# Recognition of a DUF4783 domain by a minibinder

The target is a DUF4783 domain-containing protein from Hymenobacter, possibly a single domain of it.

Target sequence: MKNLLLLFVLLPSFGAWAQVPSKLEEEKAKQAVRADIEKRASARRMIYQPGEFQTSLYANTEQKADLAGSIVVVHSFQVKDSTDVRRPYQVSYLVTAAGQVYVQEVVTPRR

Starting binder, 65 residues: EPISFSELLEELEEGDRETLEEAREIALEIYDFFTPSVDGPRGYERDEFTRRFAEASAAALRRAA

Predicted structure:
């Protein structure tokens, strides 16, 4: 009755390490994001200038089947129009296992 | 200082008059670039981003009328 302390230590941390996608999954997700941005920029006659990528596995805490195996891609980049006005962005994308690209959040400097 | 699209939408919805024009301008720039294509297979259906912007924009238009 007073030995409840032991339970917290023995709860396994086995699942704590599933935050990193495989190299293949990572490259596919980055390419999907890159392709999406290139399409949008081309349609608007803008130039895409990529910066950093960061990837992680999507937690999928609501256990939605169509989101299983999704990858979060955080990407910094800018787009430039024909007048050389630049729009810098840092964007969090969700890339599904099927290769669908969704925007979760966009961050930009305030003027 | 960075600002998120979510924060911009909150400003559009809650509307301090001093910041509305700036917030609207930045939000429109973001929406213009990131809105799903009409001929895109899934951009507008699963994208909470687009839905939230449409709601905030409608609220702002109603205030302007």
């Amino acid at each position: 009755m007073k030995n409840l302390l032991l339970l917290f230590v023995l709860l396994p941390s086995f699942g704590a390490w599933a935050q990193v996608p495989s190299k293949l999954e990572e490259e596919k997700a980055k390419q999907a994001v890159r392709a999406d941005i290139e399409k949008r920029a081309s349609a608007r006659r803008m130039i895409y200038q990529p910066g950093e990528f960061q990837t992680s596995l999507y937690a999928n805490t609501e256990q939605k089947a169509d989101l299983a195996g999704s990858i979060v891609v955080v990407h910094s980049f800018q787009v430039k129009d024909s007048t050389d006005v630049r729009r810098p962005y840092q964007v969090s994308y969700l890339v599904t296992a099927a290769g669908q690209v969704y925007v979760q959040e966009v961050v930009t400097p305030r003027r | 200082e960075p600002i998120s699209f979510s924060e911009l939408l909150e400003e559009l919805e809650e509307g301090d008059r001093e910041t509305l024009e700036e917030a609207r301008e930045i939000a429109l720039e973001i929406y213009d670039f990131f809105t799903p294509s009409v001929d895109g297979p899934r951009g507008y259906e699963r994208d909470e981003f687009t839905r939230r912007f449409a709601e905030a924009s409608a609220a702002a238009l109603r205030r302007a009328a």

The site combines an exposed strand, around the target's Val106, with a neighboring hydrophobic patch bordered by its Arg40 and Arg44. The binder pairs a short strand with the former and lays the end of its second helix on the latter.

All structures and outcomes here are computed, and none has been tested experimentally. Each design is made from, and compared with, the best so far, called the working design. Edited residues belong to the binder, and the residues they touch to the target.

## The exposed strand and its surroundings

The first design has threonine in place of Ser4, alanine in place of Pro41, proline in place of Arg42 and tryptophan in place of Phe49. Ser4 rests on Glu105, Arg42 on Tyr102, and Phe49 on Val103 and Val106; Pro41 has no steady partner. Computed binding is essentially unchanged, so the starting binder remains the working design. Thr4 keeps its contact, Pro42 only grazes Tyr102, and Trp49 finds no stable hold.

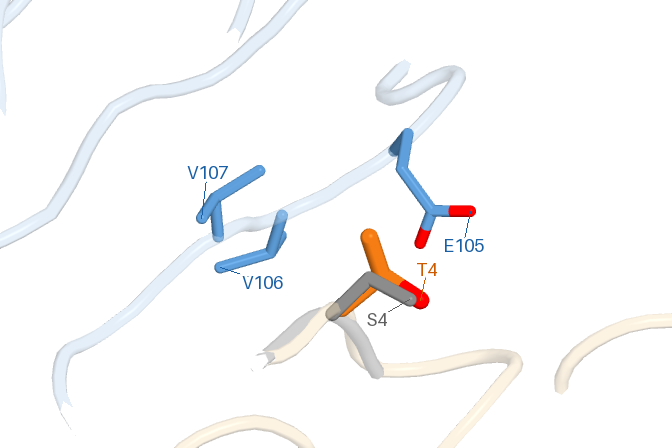
Threonine in place of Ser4 near the target's Glu105, Val106 and Val107, with the old side chain gray, the new one orange and target residues blue. In every panel, a dashed line is a polar contact in that particular model; only those that persist from model to model count as bonds in the text.

Next come alanine in place of Ser6, which hydrogen-bonds to Glu105; leucine in place of Glu22 and asparagine in place of Glu25, which form salt bridges with Arg110 and Arg111 respectively; and leucine in place of Phe49. The calculation disfavors the set, and it is dropped. Ala6 retains only a backbone bond, and the other three disengage. Lost charge pairing and lost packing may both contribute.

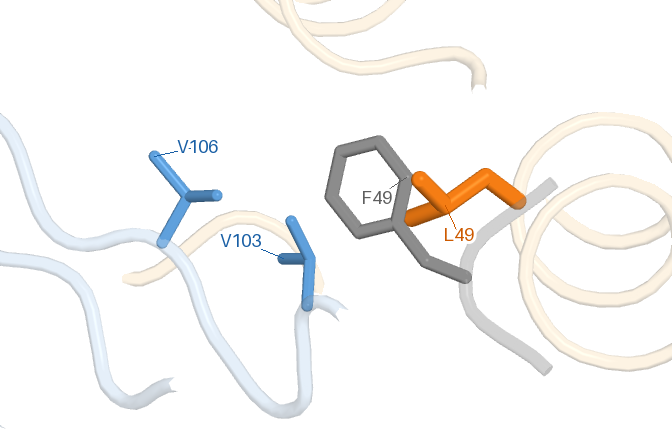
Leucine in place of Phe49, with the target's Val103 and Val106.

A single edit puts tyrosine in place of Pro2, which brushes the target from Val107 to Arg110. Predicted affinity holds level, and the edit is not kept. The ring settles on Val107 and Pro109, apparently adding little.

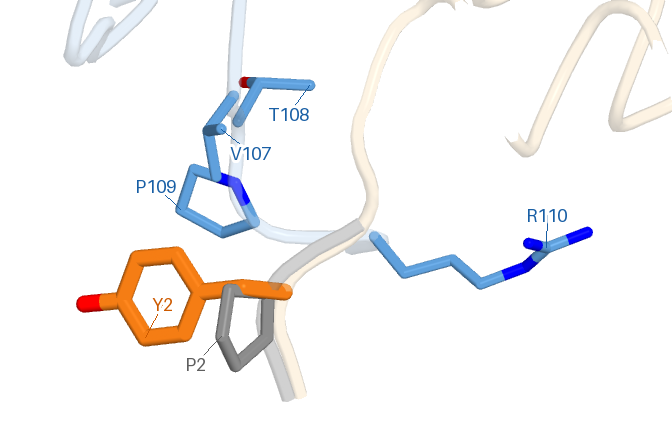
Tyrosine in place of Pro2, along the target's Val107 to Arg110.

## The hydrophobic patch and Val103

This design has histidine in place of Glu1, glutamine in place of Glu25, valine in place of Phe33 and leucine in place of Arg42. Glu1 bonds backbone to backbone with Arg110, Glu25 pairs with Arg111, and Arg42 lies on Tyr102. Phe33 nestles among Ile37, Arg40, Ala41, Arg44, Met46, Phe77 and Val79. The result is a poorer predicted binder and is set aside. His1 keeps the backbone bond, Gln25 loses the salt bridge, and Leu42 shifts to Leu67 and Leu94. Val33 packs only against Met46 and Tyr89 and may be too short for the patch, though its effect is not isolated.

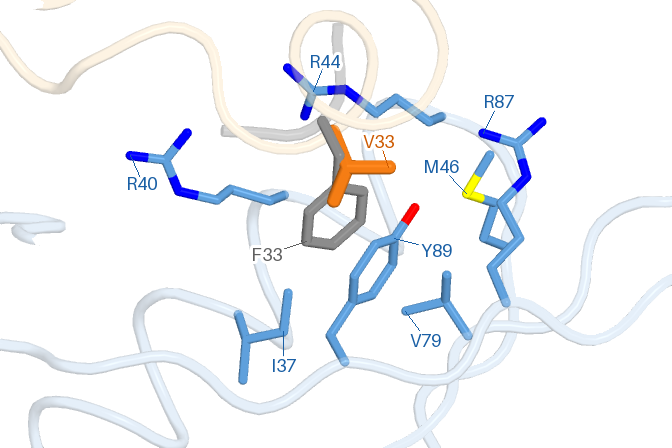
Valine in place of Phe33, with target residues including Ile37, Arg40, Met46 and Tyr89.

Glutamate in place of Ile3, proline in place of Glu29, leucine in place of Phe33 and tryptophan in place of Phe49 are tried together. Ile3 pairs with the backbone of Thr108 and leans on Arg110, Glu29 engages Arg87 and Arg111, and the phenylalanines cover the patch and the two valines. Computed binding goes down sharply, and the edits are discarded. No reliable placement of the binder emerges, so contacts cannot explain the loss. Proline, lacking an amide hydrogen, may disrupt the second helix.

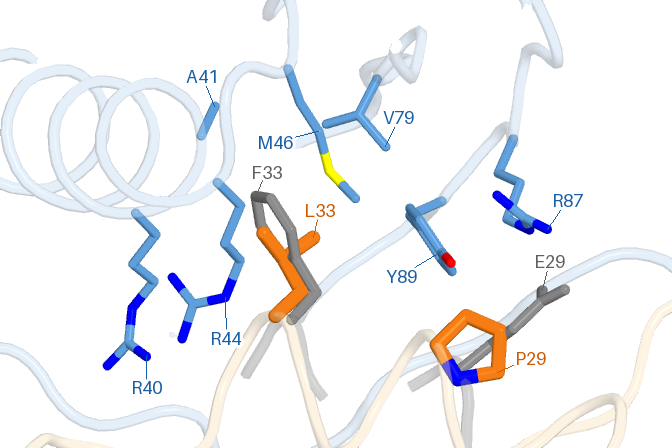
Leucine in place of Phe33 and proline in place of Glu29, near the target's Arg40, Arg44 and Arg87.

Tryptophan in place of Phe49, the ring lying on Val103 and Val106, now stands alone. The edit is computed to be favorable, and this becomes the working design. Trp49 packs on Val103 only, while the binder's Phe33 slips off the target's Phe77, so the contacts offer no clear explanation. The larger ring may seat the third helix better, although it brought no net gain alongside other edits.

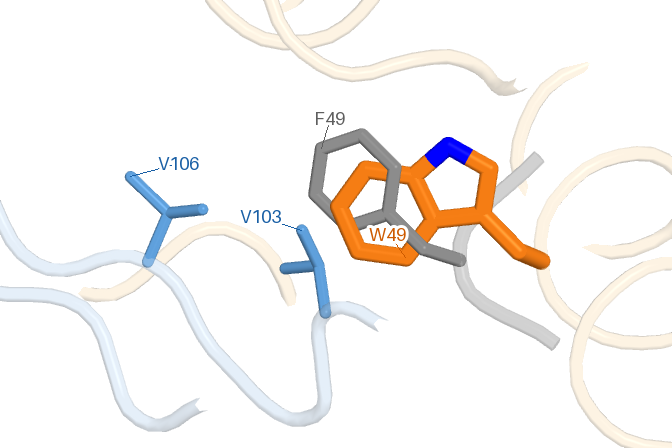
Tryptophan in place of Phe49, with the target's Val103 and Val106.

## The margins of the site

In the working design Pro41 touches Gln100. With aspartate in place of Pro41, predicted affinity hardly moves, and proline stays. Asp41 merely skims Arg40, forming no salt bridge, and the Gln100 contact seems dispensable.

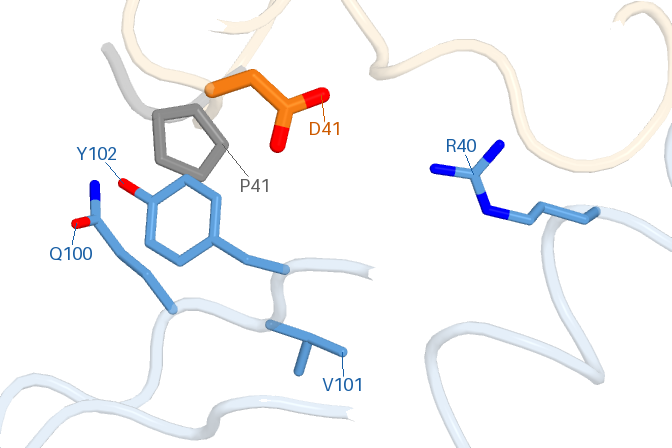
Aspartate in place of Pro41, with the target's Arg40, Gln100 and Tyr102.

Tyrosine in place of Pro2 returns, now in the presence of Trp49, with the proline still only brushing Val107 to Arg110. The calculation is indifferent, and the working design stands. Tyr2 again covers Val107 and Pro109, a contact that seems insufficient by itself.

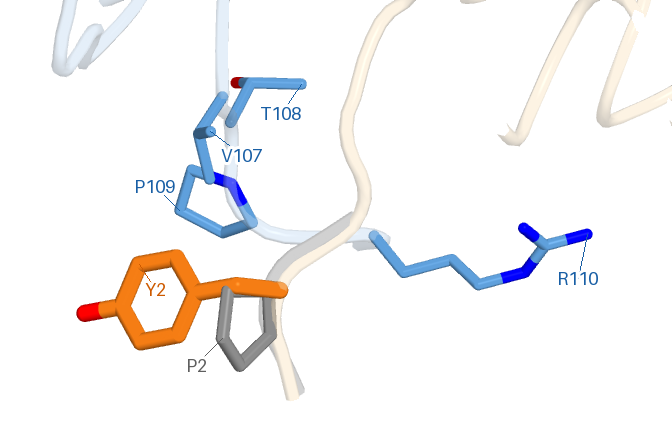
Tyrosine in place of Pro2, beside the target's Val107 and Pro109.

The following design joins tyrosine in place of Pro2 with proline in place of Asp16, glutamine in place of Thr35 and arginine in place of Glu48. Besides the light touch of Pro2, Thr35 bonds to Arg40 through its backbone; the other two have no lasting target contact. Predicted affinity is higher, and all four edits enter the working design. Tyr2 packs as before, Gln35 preserves the backbone bond, and Pro16 and Arg48 stay clear of the target. A stiffer loop or reduced negative charge might help, but no single edit can be credited.

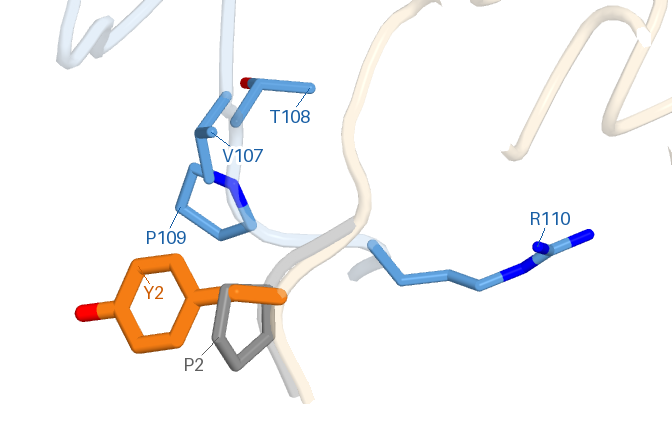
Tyrosine in place of Pro2, with the target's Val107, Thr108, Pro109 and Arg110.

## The second helix and the loop beyond

Here the edits are alanine in place of Leu8, isoleucine in place of Glu22, phenylalanine in place of Glu29 and tyrosine in place of Phe33. Leu8 grazes Arg110, Glu22 pairs with it, Glu29 rests on Arg87, and Phe33 occupies the patch. The combination is computed to be strongly unfavorable and is abandoned. The binder's position becomes too uncertain to read contacts from. Removing acids near target arginines, burying a hydroxyl and loosening the binder's core are all possible causes.

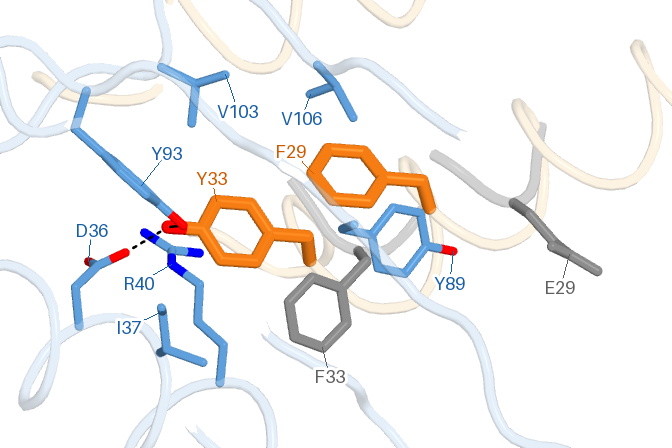
Tyrosine in place of Phe33 and phenylalanine in place of Glu29, with target residues including Ile37, Arg40 and Tyr89.

Arg42 now forms a salt bridge with Asp66 and hydrogen bonds with Gln100 and Tyr102. Proline in place of Arg42 leaves computed binding about where it was and is not adopted. The whole network disappears, which suggests that these polar contacts gain little over contact with water.

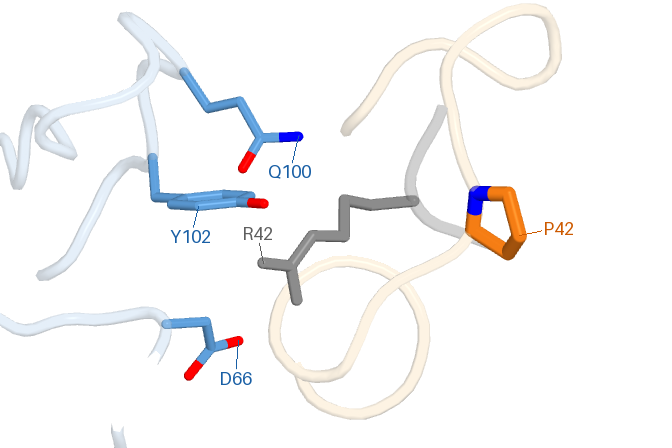
Proline in place of Arg42, with the target's Asp66, Gln100 and Tyr102.

Asparagine in place of Glu14 alters a first-helix residue with no steady target partner. The design is an equivalent predicted binder, so glutamate remains. Asn14 is just as detached, which probably explains the tie.

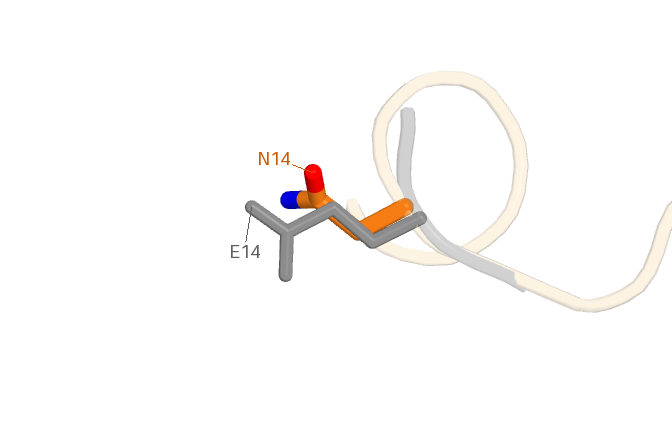
Asparagine in place of Glu14, with no target residue near enough to be drawn.

Asparagine in place of Glu14 and proline in place of Arg42 are then combined with serine in place of Gln35 and leucine in place of Val38. Arg42 has its polar network and Gln35 its backbone bond to Arg40, while the others lie free of the target. Predicted affinity is similar, and nothing is carried forward. Only Ser35 engages the target, again implying that the network is optional.

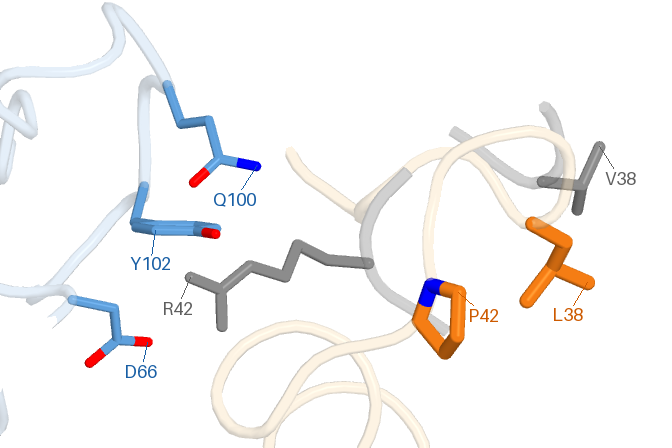
Proline in place of Arg42 and leucine in place of Val38, with the target's Asp66, Gln100 and Tyr102.

Serine in place of Gln35, whose backbone bonds to Arg40, is also tried alone. It is computed to be neutral, and glutamine is retained. The bond survives, presumably because it needs no particular side chain.

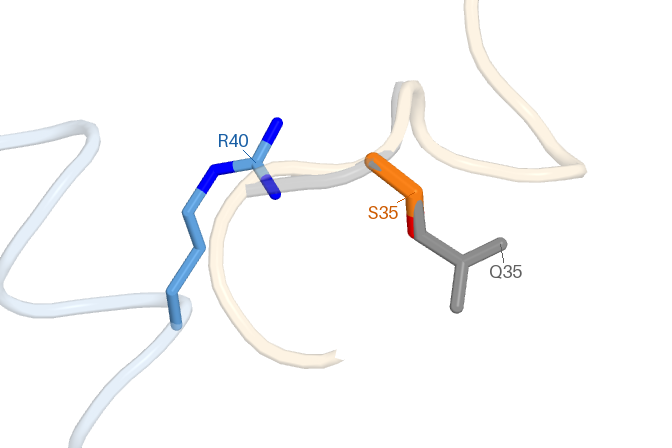
Serine in place of Gln35, with the target's Arg40.

## Across the binding face

Another design has proline in place of Tyr2, arginine in place of Glu22, proline in place of Val38 and aspartate in place of Arg42. Tyr2 covers Val107 and Pro109, Glu22 pairs with Arg110, Val38 is unengaged, and Arg42 reaches Asp66, Gln100 and Tyr102. Computed binding shows no real shift, and the working design stays. Pro2 and Asp42 touch only lightly, and Pro38 has no steady partner. Arg22 packs on Arg111 and bonds to its backbone, perhaps offsetting the repulsion between them.

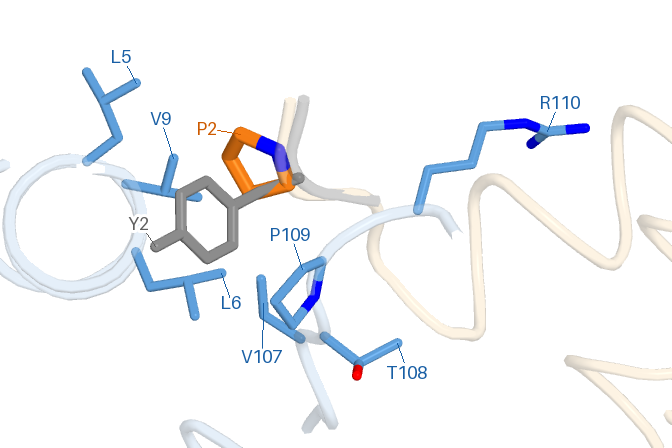
Proline in place of Tyr2, with target residues including Val107, Thr108 and Pro109.

Glutamine in place of Tyr2 and tyrosine in place of Arg42, positions with those same contacts, accompany leucine in place of Phe33 and methionine in place of Phe34. Phe33 sits in the patch, and Phe34 lies against Phe77, Tyr89, Val91, Val103 and Val106. The calculation has no preference, so the edits are left behind. Gln2 keeps Val107, and Tyr42 grazes Asp66 and Tyr102. Leu33 packs among Ile37, Arg40, Arg44, Val79 and Tyr89, while Met34 reaches Arg40, Val91, Tyr93, Val103 and Val106. Nonpolar bulk seems to matter more here than aromaticity.

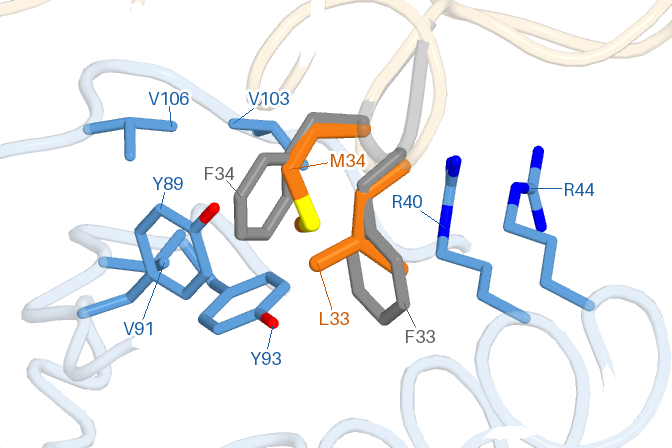
Leucine in place of Phe33 and methionine in place of Phe34, with target residues including Arg40, Tyr89, Val91 and Val106.

Leucine in place of Tyr2, serine in place of Glu29, methionine in place of Phe33 and asparagine in place of Arg42 alter the contacts with Val107 and Pro109, Arg87, the patch and Asp66, respectively. Predicted affinity is comparable, and the working design is unchanged. Leu2 packs as tyrosine did, Ser29 and Asn42 barely reach the target, and the binder's Ile26 meets Arg110. Met33 lies along Arg40 and Arg44, whose aliphatic stems plausibly suit its flexible chain.

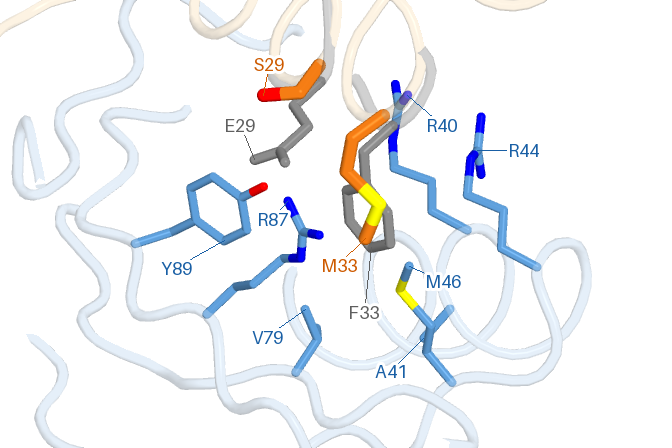
Methionine in place of Phe33 and serine in place of Glu29, near the target's Arg40, Arg44 and Arg87.

Arginine in place of Glu55 reverses a charge on the third helix, where there is no steady target contact. Computed binding stays level, and the edit is not taken up. Arg55 also seems too remote to matter, although the binder's Glu22 gains a salt bridge with the target's Arg111.

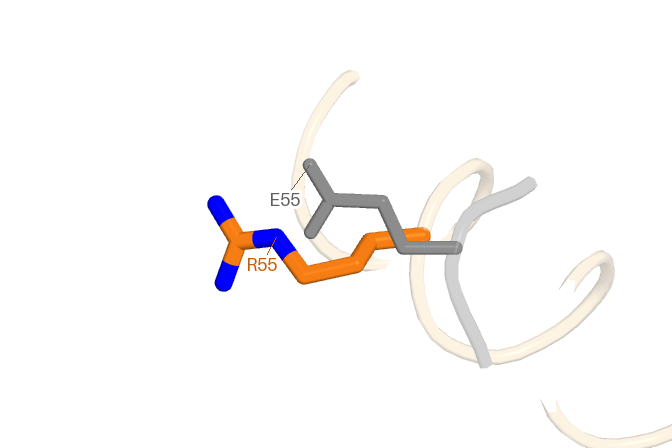
Arginine in place of Glu55, with no target residue within drawing range.

## What the target asks of a binder

The best design overall carries Tyr2, Pro16, Gln35, Arg48 and Trp49. It is a better predicted binder than the start, with a confidently modelled interface.

Final sequence: EYISFSELLEELEEGPRETLEEAREIALEIYDFFQPSVDGPRGYERDRWTRRFAEASAAALRRAA

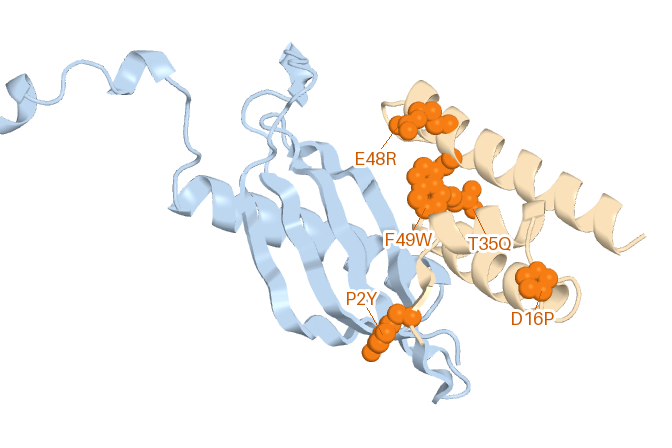
The whole final complex, with the target pale blue, the binder pale orange and side chains that differ from the start as orange spheres.

The predictions favor a binder whose positions 1, 3 and 5 pair backbone to backbone with the target's Arg110, Thr108 and Val106, with Ser6 bonding to the target's Glu105. Binder positions 33 and 34 suit sizeable nonpolar side chains: phenylalanine, or leucine or methionine at 33 and methionine at 34, while the backbone from 33 to 35 bonds to the target's Arg40. Tryptophan at binder position 49, against the target's Val103, is the only edit favored on its own. Binder positions 2, 14, 35, 38, 41, 42 and 55 tolerate change.

The cautions are less certain, because they come from combined edits. The predictions favor avoiding proline within the second helix, valine or tyrosine at 33, and leucine at 49. They also favor keeping charged side chains at binder positions 22 and 25, near the target's Arg110 and Arg111, where the final design has glutamates.